# Fitting a nanobody to a gene transfer agent family protein

How can a binder cover exposed aromatic and aliphatic side chains while also satisfying the charged groups and backbone atoms among them? Burying hydrocarbon is generally favorable, but a polar group taken out of water needs a new partner. A largely helical site on a gene transfer agent family protein from Alphaproteobacteria poses this problem.

Target sequence: MSTTHREFFGDAERDFRLTPKLIGELERLTDAGIGALCKRLFAGDFSHKDICETVRLGLIGGGEDPQSAANLVAVYASDAPLARVYPTAVSILEAAWFGVDEETEEAAE

Starting nanobody (VHH) sequence: QVQLVESGGALVQPGGSLRLSCAASGFTSRILLMRWYRQAPGKEREWVAGMLIRHGYISYEDSVKGRFTISRDDARNTVYLQMNSLKPEDTAVYYCNVLSDGDYWGQGTQVTVSS

Predicted structure:
Amino acid sequence: MSTTHREFFGDAERDFRLTPKLIGELERLTDAGIGALCKRLFAGDFSHKDICETVRLGLIGGGEDPQSAANLVAVYASDAPLARVYPTAVSILEAAWFGVDEETEEAAE
Amino acid sequence: QVQLVESGGALVQPGGSLRLSCAASGFTSRILLMRWYRQAPGKEREWVAGMLIRHGYISYEDSVKGRFTISRDDARNTVYLQMNSLKPEDTAVYYCNVLSDGDYWGQGTQVTVSS
Repeated sequence: MSTTHREFFGDAERDFRLTPKLIGELERLTDAGIGALCKRLFAGDFSHKDICETVRLGLIGGGEDPQSAANLVAVYASDAPLARVYPTAVSILEAAWFGVDEETEEAAE
Repeated sequence: QVQLVESGGALVQPGGSLRLSCAASGFTSRILLMRWYRQAPGKEREWVAGMLIRHGYISYEDSVKGRFTISRDDARNTVYLQMNSLKPEDTAVYYCNVLSDGDYWGQGTQVTVSS
């Protein structure tokens, strides 16, 4: 079971992960507890900042240095159509909440 | 072709119940969320309930919590909204929404709660 979401983002396959520290930072930046943030993102009541900070912090937790994560968001998320980036933010939160895909788990069955 | 087909809207008395359905077909990317929204005349469209499909995680807007239940058909991409204890303020066009590789919307189904 992993909390890392992996998808093609911008120009490469990238890892996104919200560590406990990064969840705390996301809560501060969006002024919401992680449960409330998940609810409003799932409801479609997000701000632009909600999307962009979720993606940026996900990139940092996935291994990008902070400057690289900020640059990737600036290029591929902040000015991109929100419909294209919103699913990525949802997937990052889904991974943090439930863990990721059964394809990356070693099946014990 | 992506299709969202809503059904179940009707006229009911206050305190009554209705069940809405939304069938999704034609999606080539994973469906992340299936959601219900509503829009009353002269008001903005508002979220009512949603389900994160892979995990079955469910959330509700506060004013419908305890009265409405979202559920799904395990064998297909169909969600339901069971609406109990209906009130006049629940009167609206109800829209199905799918989040996948983008947002997709149904045409809506009218629910009218009138005494």

Every structure and outcome here comes from computational prediction, with nothing measured in an assay. Residues are numbered sequentially along each chain, without an antibody numbering scheme. All substitutions are in the binder, and each variant is compared with its parent, the best design up to that point. A substitution is carried forward only when its variant scores above the parent.

## The target's aromatic side chains and nearby backbone

Q: Binder Y57, in CDR2, lies against target F42, W97 and F98. What does Y57R do?

A: The variant scores far below the parent. Arginine keeps only the contact with target F98. A flexible, charged side chain is probably a poor replacement for a broad ring among these aromatic residues.

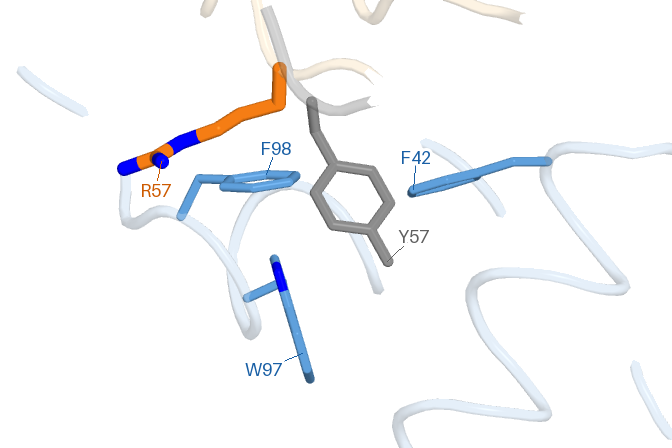
Y57R beside target F42, W97 and F98, with the old side chain in gray, the new one in orange and target residues in blue. Here and below, any dashes link polar atoms that lie close in one sampled model; some don't hold up in repeat predictions, and the text doesn't count them.

Q: Binder L99, in CDR3, rests on target Y86, P87 and V90. How does L99P fare?

A: It scores far below the parent. Proline touches only target Y86, and binder L52 loses contact with target F98. Proline restricts the backbone as well as shortening the side chain's reach, so it may distort the loop.

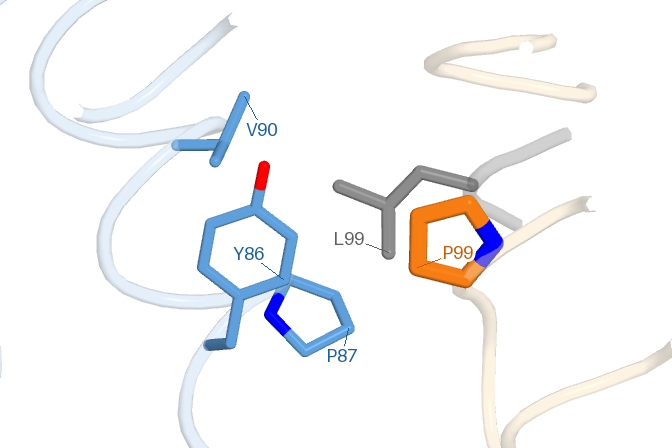
L99P with target Y86, P87 and V90.

Q: In CDR1, binder L33 contacts target F42 and V90. What happens with L33W?

A: This variant scores far below the parent. It cannot be placed reliably on the target, so its contacts are unknown. The indole may simply be too large for the space that leucine occupies.

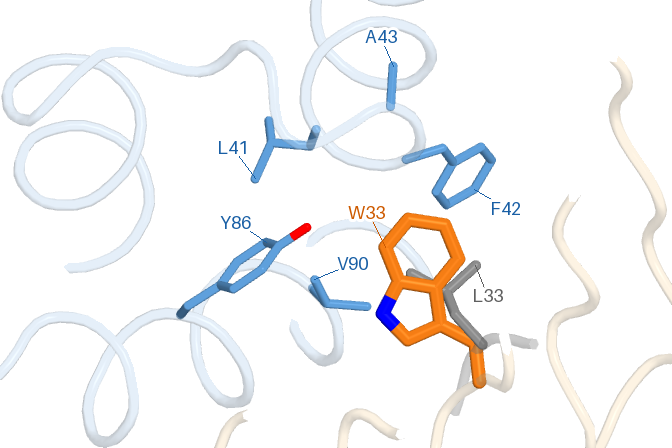
L33W near target L41, F42, A43, Y86 and V90.

Q: Binder R35, in CDR1, hydrogen-bonds to target Y86 and to the backbone of target F42. What follows from R35G?

A: The result scores far below the parent. Glycine makes no consistent target contact, the binder shifts, and its Y57 separates from target W97. The arginine's hydrogen bonds likely help set the orientation of the whole nanobody.

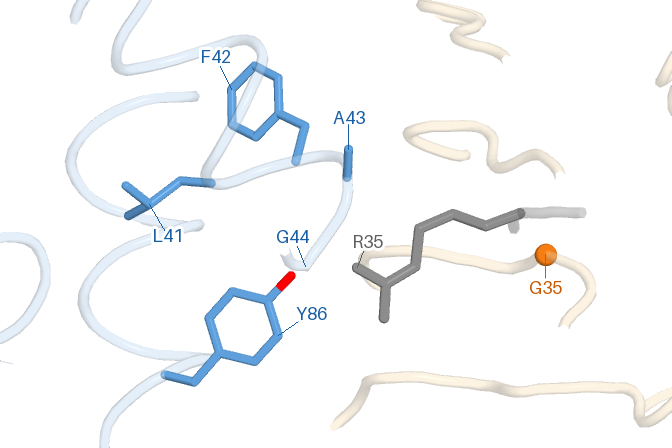
R35G with target residues L41 through G44 and Y86.

Q: Binder R54, in CDR2, only grazes target E94. How does R54Y compare?

A: It scores below the parent. Tyrosine is just as marginal a neighbor of target E94, so direct contacts do not explain the drop. Losing a positive charge near an acidic residue is one possible cause.

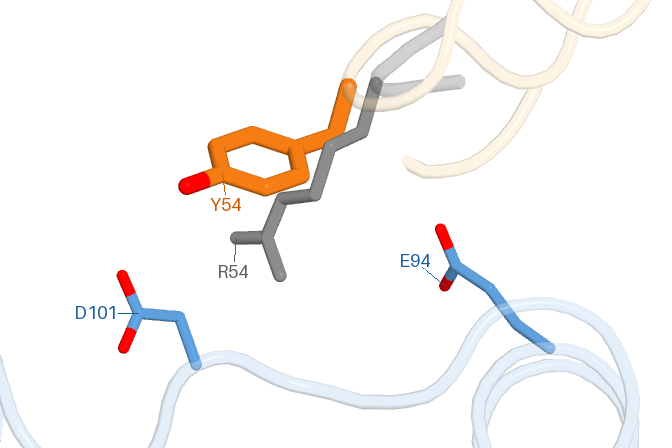
R54Y near target E94 and D101.

Q: What if binder R35, with its hydrogen bonds to target Y86 and the F42 backbone, undergoes the substitution R35L?

A: The variant scores far below the parent, and the prediction yields no dependable arrangement of the complex. Leucine supplies bulk but cannot form side-chain hydrogen bonds. Taken with R35G, this suggests that the position depends on arginine's reach and polar tip.

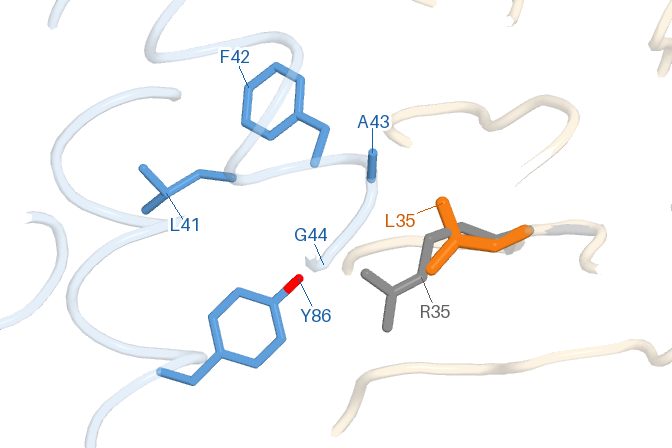
R35L laid onto the parent's pose, with target L41 through G44 and Y86.

## Along the target helix from Y86 to F98

Q: Binder L52, in CDR2, sits against target E94 and F98. What is the effect of L52H?

A: It scores below the parent. Histidine keeps those contacts, reaches target F42 and hydrogen-bonds to target E94. However, binder H55 loses its own bond to that glutamate, and binder Y57 loses target F42 and W97. The new interactions seem to come at the neighbors' expense.

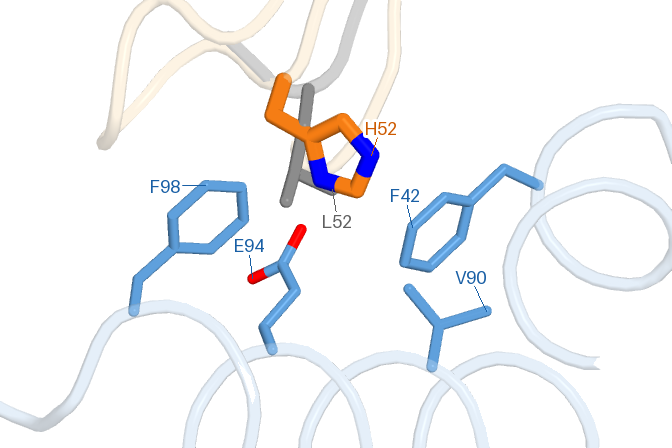
L52H among target F42, V90, E94 and F98.

Q: Binder L99 spans target Y86, P87 and V90. Where does L99V stand?

A: It scores about level with the parent, so leucine stays. Valine retains target Y86 and P87 but no longer reaches V90. That contact appears dispensable here, which suggests that proline's difficulty lies in its backbone constraint or the loss of target P87.

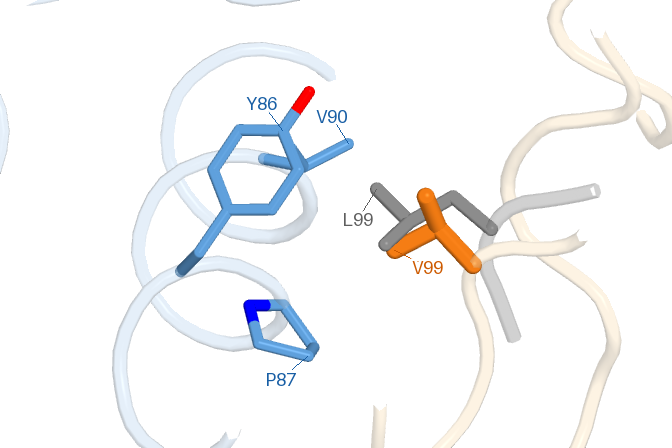
L99V beside target Y86, P87 and V90.

Q: Binder L52 touches target E94 and F98. What does L52Y bring?

A: The variant scores above the parent and takes its place. Tyrosine contacts target F42 and V90 as well as E94 and F98. Binder W47 and S59 also gain contact with target F42, although binder Y57 loses target W97. The ring probably fills the space more fully, and unlike histidine it leaves the hydrogen bond of binder H55 intact.

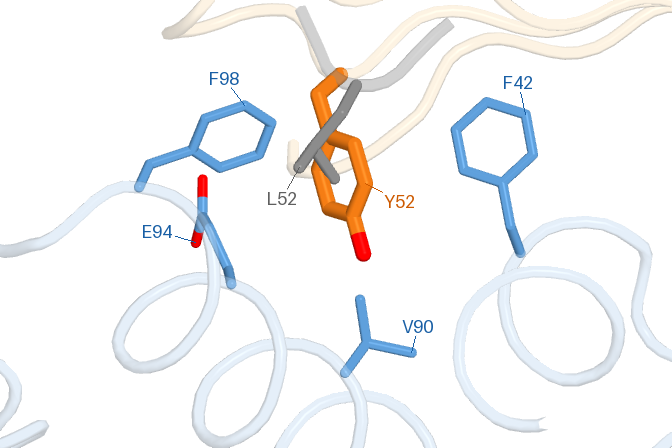
L52Y among target F42, V90, E94 and F98.

Q: In the parent carrying L52Y, binder L32 of CDR1 meets target P87 and V90. How does L32I fare?

A: It scores above the parent and is carried forward. Isoleucine keeps target P87 and gives up V90, so the contacts alone do not account for the gain. Branching closer to the backbone may suit the local shape of the loop.

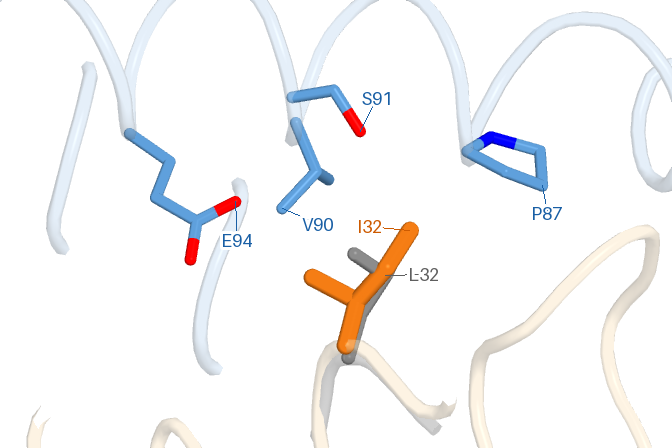
L32I with target P87, V90, S91 and E94.

## Around target F42

Q: With L52Y and L32I in place, binder L33 still lies against target F42 and V90. What does L33F do?

A: This variant scores below the parent. Phenylalanine touches the same residues, but binder Y52 loses target V90. Crowding would explain both this result and the larger drop with the still bulkier tryptophan.

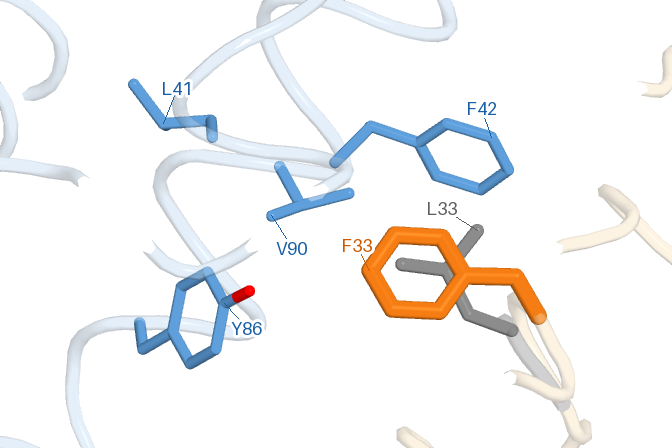
L33F near target L41, F42, Y86 and V90.

Q: Binder G50, in CDR2, makes only glancing contact with target F42. What happens with G50Y?

A: It scores far below the parent. Tyrosine reaches target F42 and A43, while target E94 gains a hydrogen bond from binder Y52 and a salt bridge from binder R54. Yet binder I32, L33 and W47 lose target P87, V90 and F42, respectively. The added ring likely disturbs a close nonpolar fit, and the new polar links do not appear to compensate.

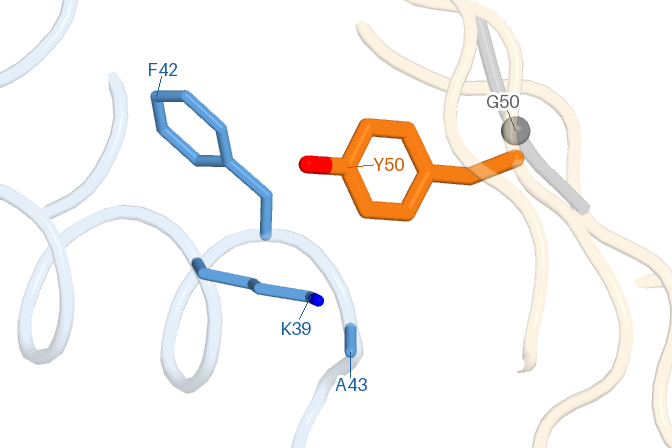
G50Y beside target K39, F42 and A43.

## From target A83 across to F42

Q: Binder G102, in CDR3, just brushes target A83 and P87. How does G102Y compare?

A: The variant scores above the parent and becomes the new one. Tyrosine lies against target A83 and R84. Binder D103 now contacts target A83 and forms a backbone-to-backbone hydrogen bond with it, and binder R35 settles against target Y86. The gain plausibly comes from extending the interface and seating CDR3 more closely.

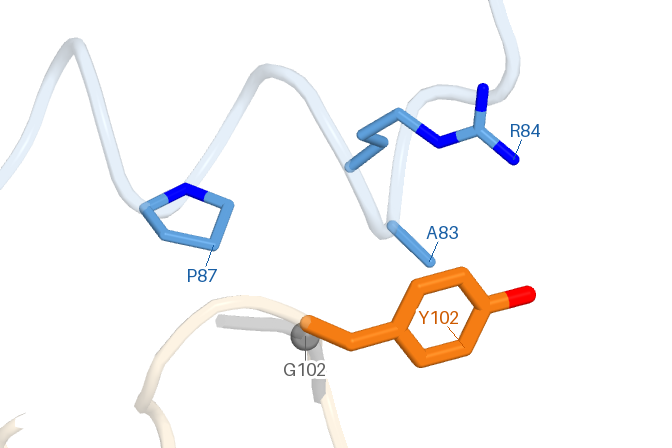
G102Y with target A83, R84 and P87.

Q: The parent now carries L32I, L52Y and G102Y, and its L99 still contacts target Y86, P87 and V90. What does L99M change?

A: The variant scores about the same as the parent and is not kept. Methionine touches the same target residues. Together with valine, it suggests that several nonpolar shapes can serve here.

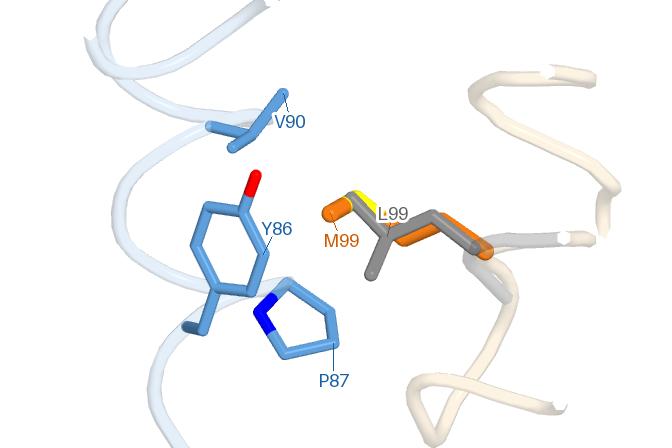
L99M beside target Y86, P87 and V90.

Q: Binder Y52 covers target F42, V90, E94 and F98. What does the reversion Y52L do in this parent?

A: It scores below the parent. Leucine keeps target F42, E94 and F98 but misses V90. Binder L33 also loses target V90, and binder W47 and S59 lose target F42. This supports the idea that tyrosine helps its neighbors fit as well as making contacts of its own.

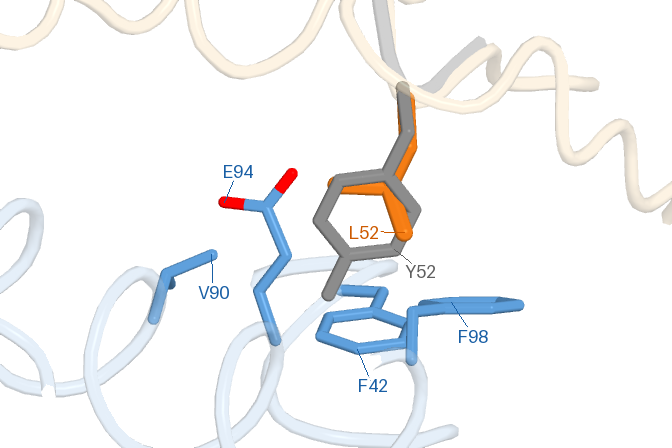
Y52L among target F42, V90, E94 and F98.

Q: Binder G50 lies at the limit of contact with target F42. What is the effect of G50S?

A: The result scores far below the parent. Serine itself hardly meets target F42, but binder L33 loses target V90, binder W47 loses target F42, and binder R35 no longer nestles against target Y86. Since small and large replacements both do badly, the position may lack room for a side chain or need glycine's backbone freedom.

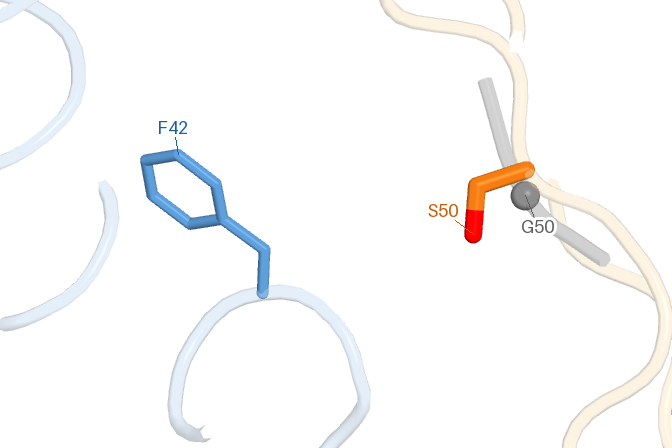
G50S next to target F42.

Q: Binder D103, in CDR3, touches target A83 and Y86, and its backbone hydrogen-bonds to that of A83. How does D103W fare?

A: It scores below the parent. Tryptophan contacts target F46 as well as A83 and Y86, but the backbone hydrogen bond disappears and binder L33 loses target V90. Accommodating the indole probably pulls the loop out of position.

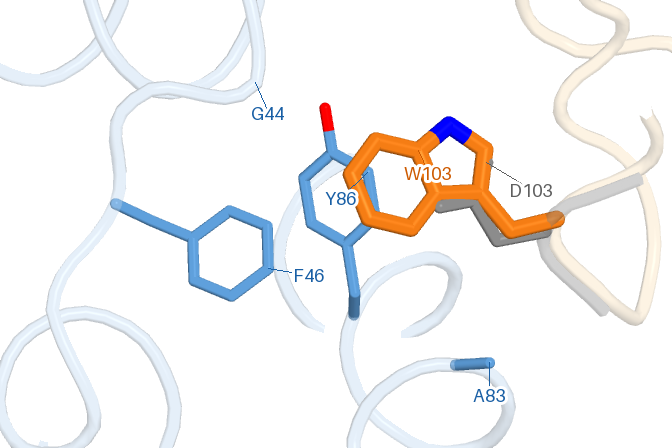
D103W with target G44, F46, A83 and Y86.

## The whole interface

The best design combines L32I, L52Y and G102Y. It scores far above the starting nanobody, and its interface is predicted with confidence.

Final sequence: QVQLVESGGALVQPGGSLRLSCAASGFTSRIILMRWYRQAPGKEREWVAGMYIRHGYISYEDSVKGRFTISRDDARNTVYLQMNSLKPEDTAVYYCNVLSDYDYWGQGTQVTVSS

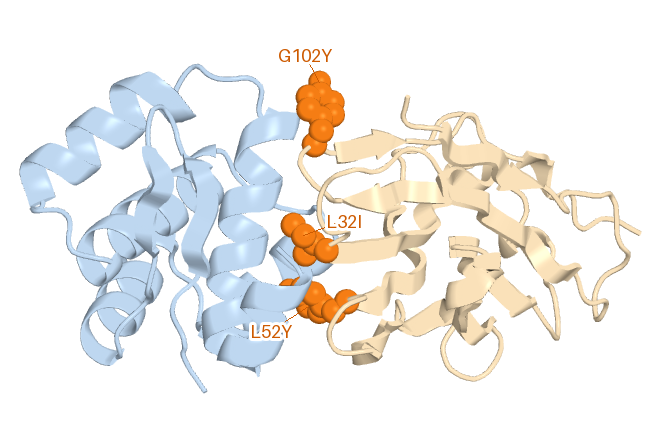
The final complex, with the target in pale blue, the binder in pale orange and the side chains changed by L32I, L52Y and G102Y as orange spheres.

The predictions favor a binder that covers target F42, V90 and F98 with closely fitted nonpolar surfaces. On the binder, that means tyrosine at 52 and 57, leucine at 33 and glycine at 50, with framework W47 alongside. Facing target P87, binder position 32 does better with isoleucine than leucine, while 99 accepts leucine, valine or methionine. Tyrosine at binder 102 extends the interface to target A83 and R84.

They also favor keeping the polar links around this patch, notably from binder R35 to target Y86 and the F42 backbone, and between the backbones of binder D103 and target A83. Arginine is preferred to tyrosine at binder 54. Binder R30 and H55 pair with target E94, and binder Y37 bonds to the backbone of target A43, though no variant tests these positions directly.

In the binder, the predictions argue against aromatic bulk at 33 or 103, a side chain at 50, proline at 99, histidine at 52, arginine at 57 and the loss of arginine at 35. At this site, an added contact tends to be favored only when the surrounding packing and hydrogen bonds largely survive it.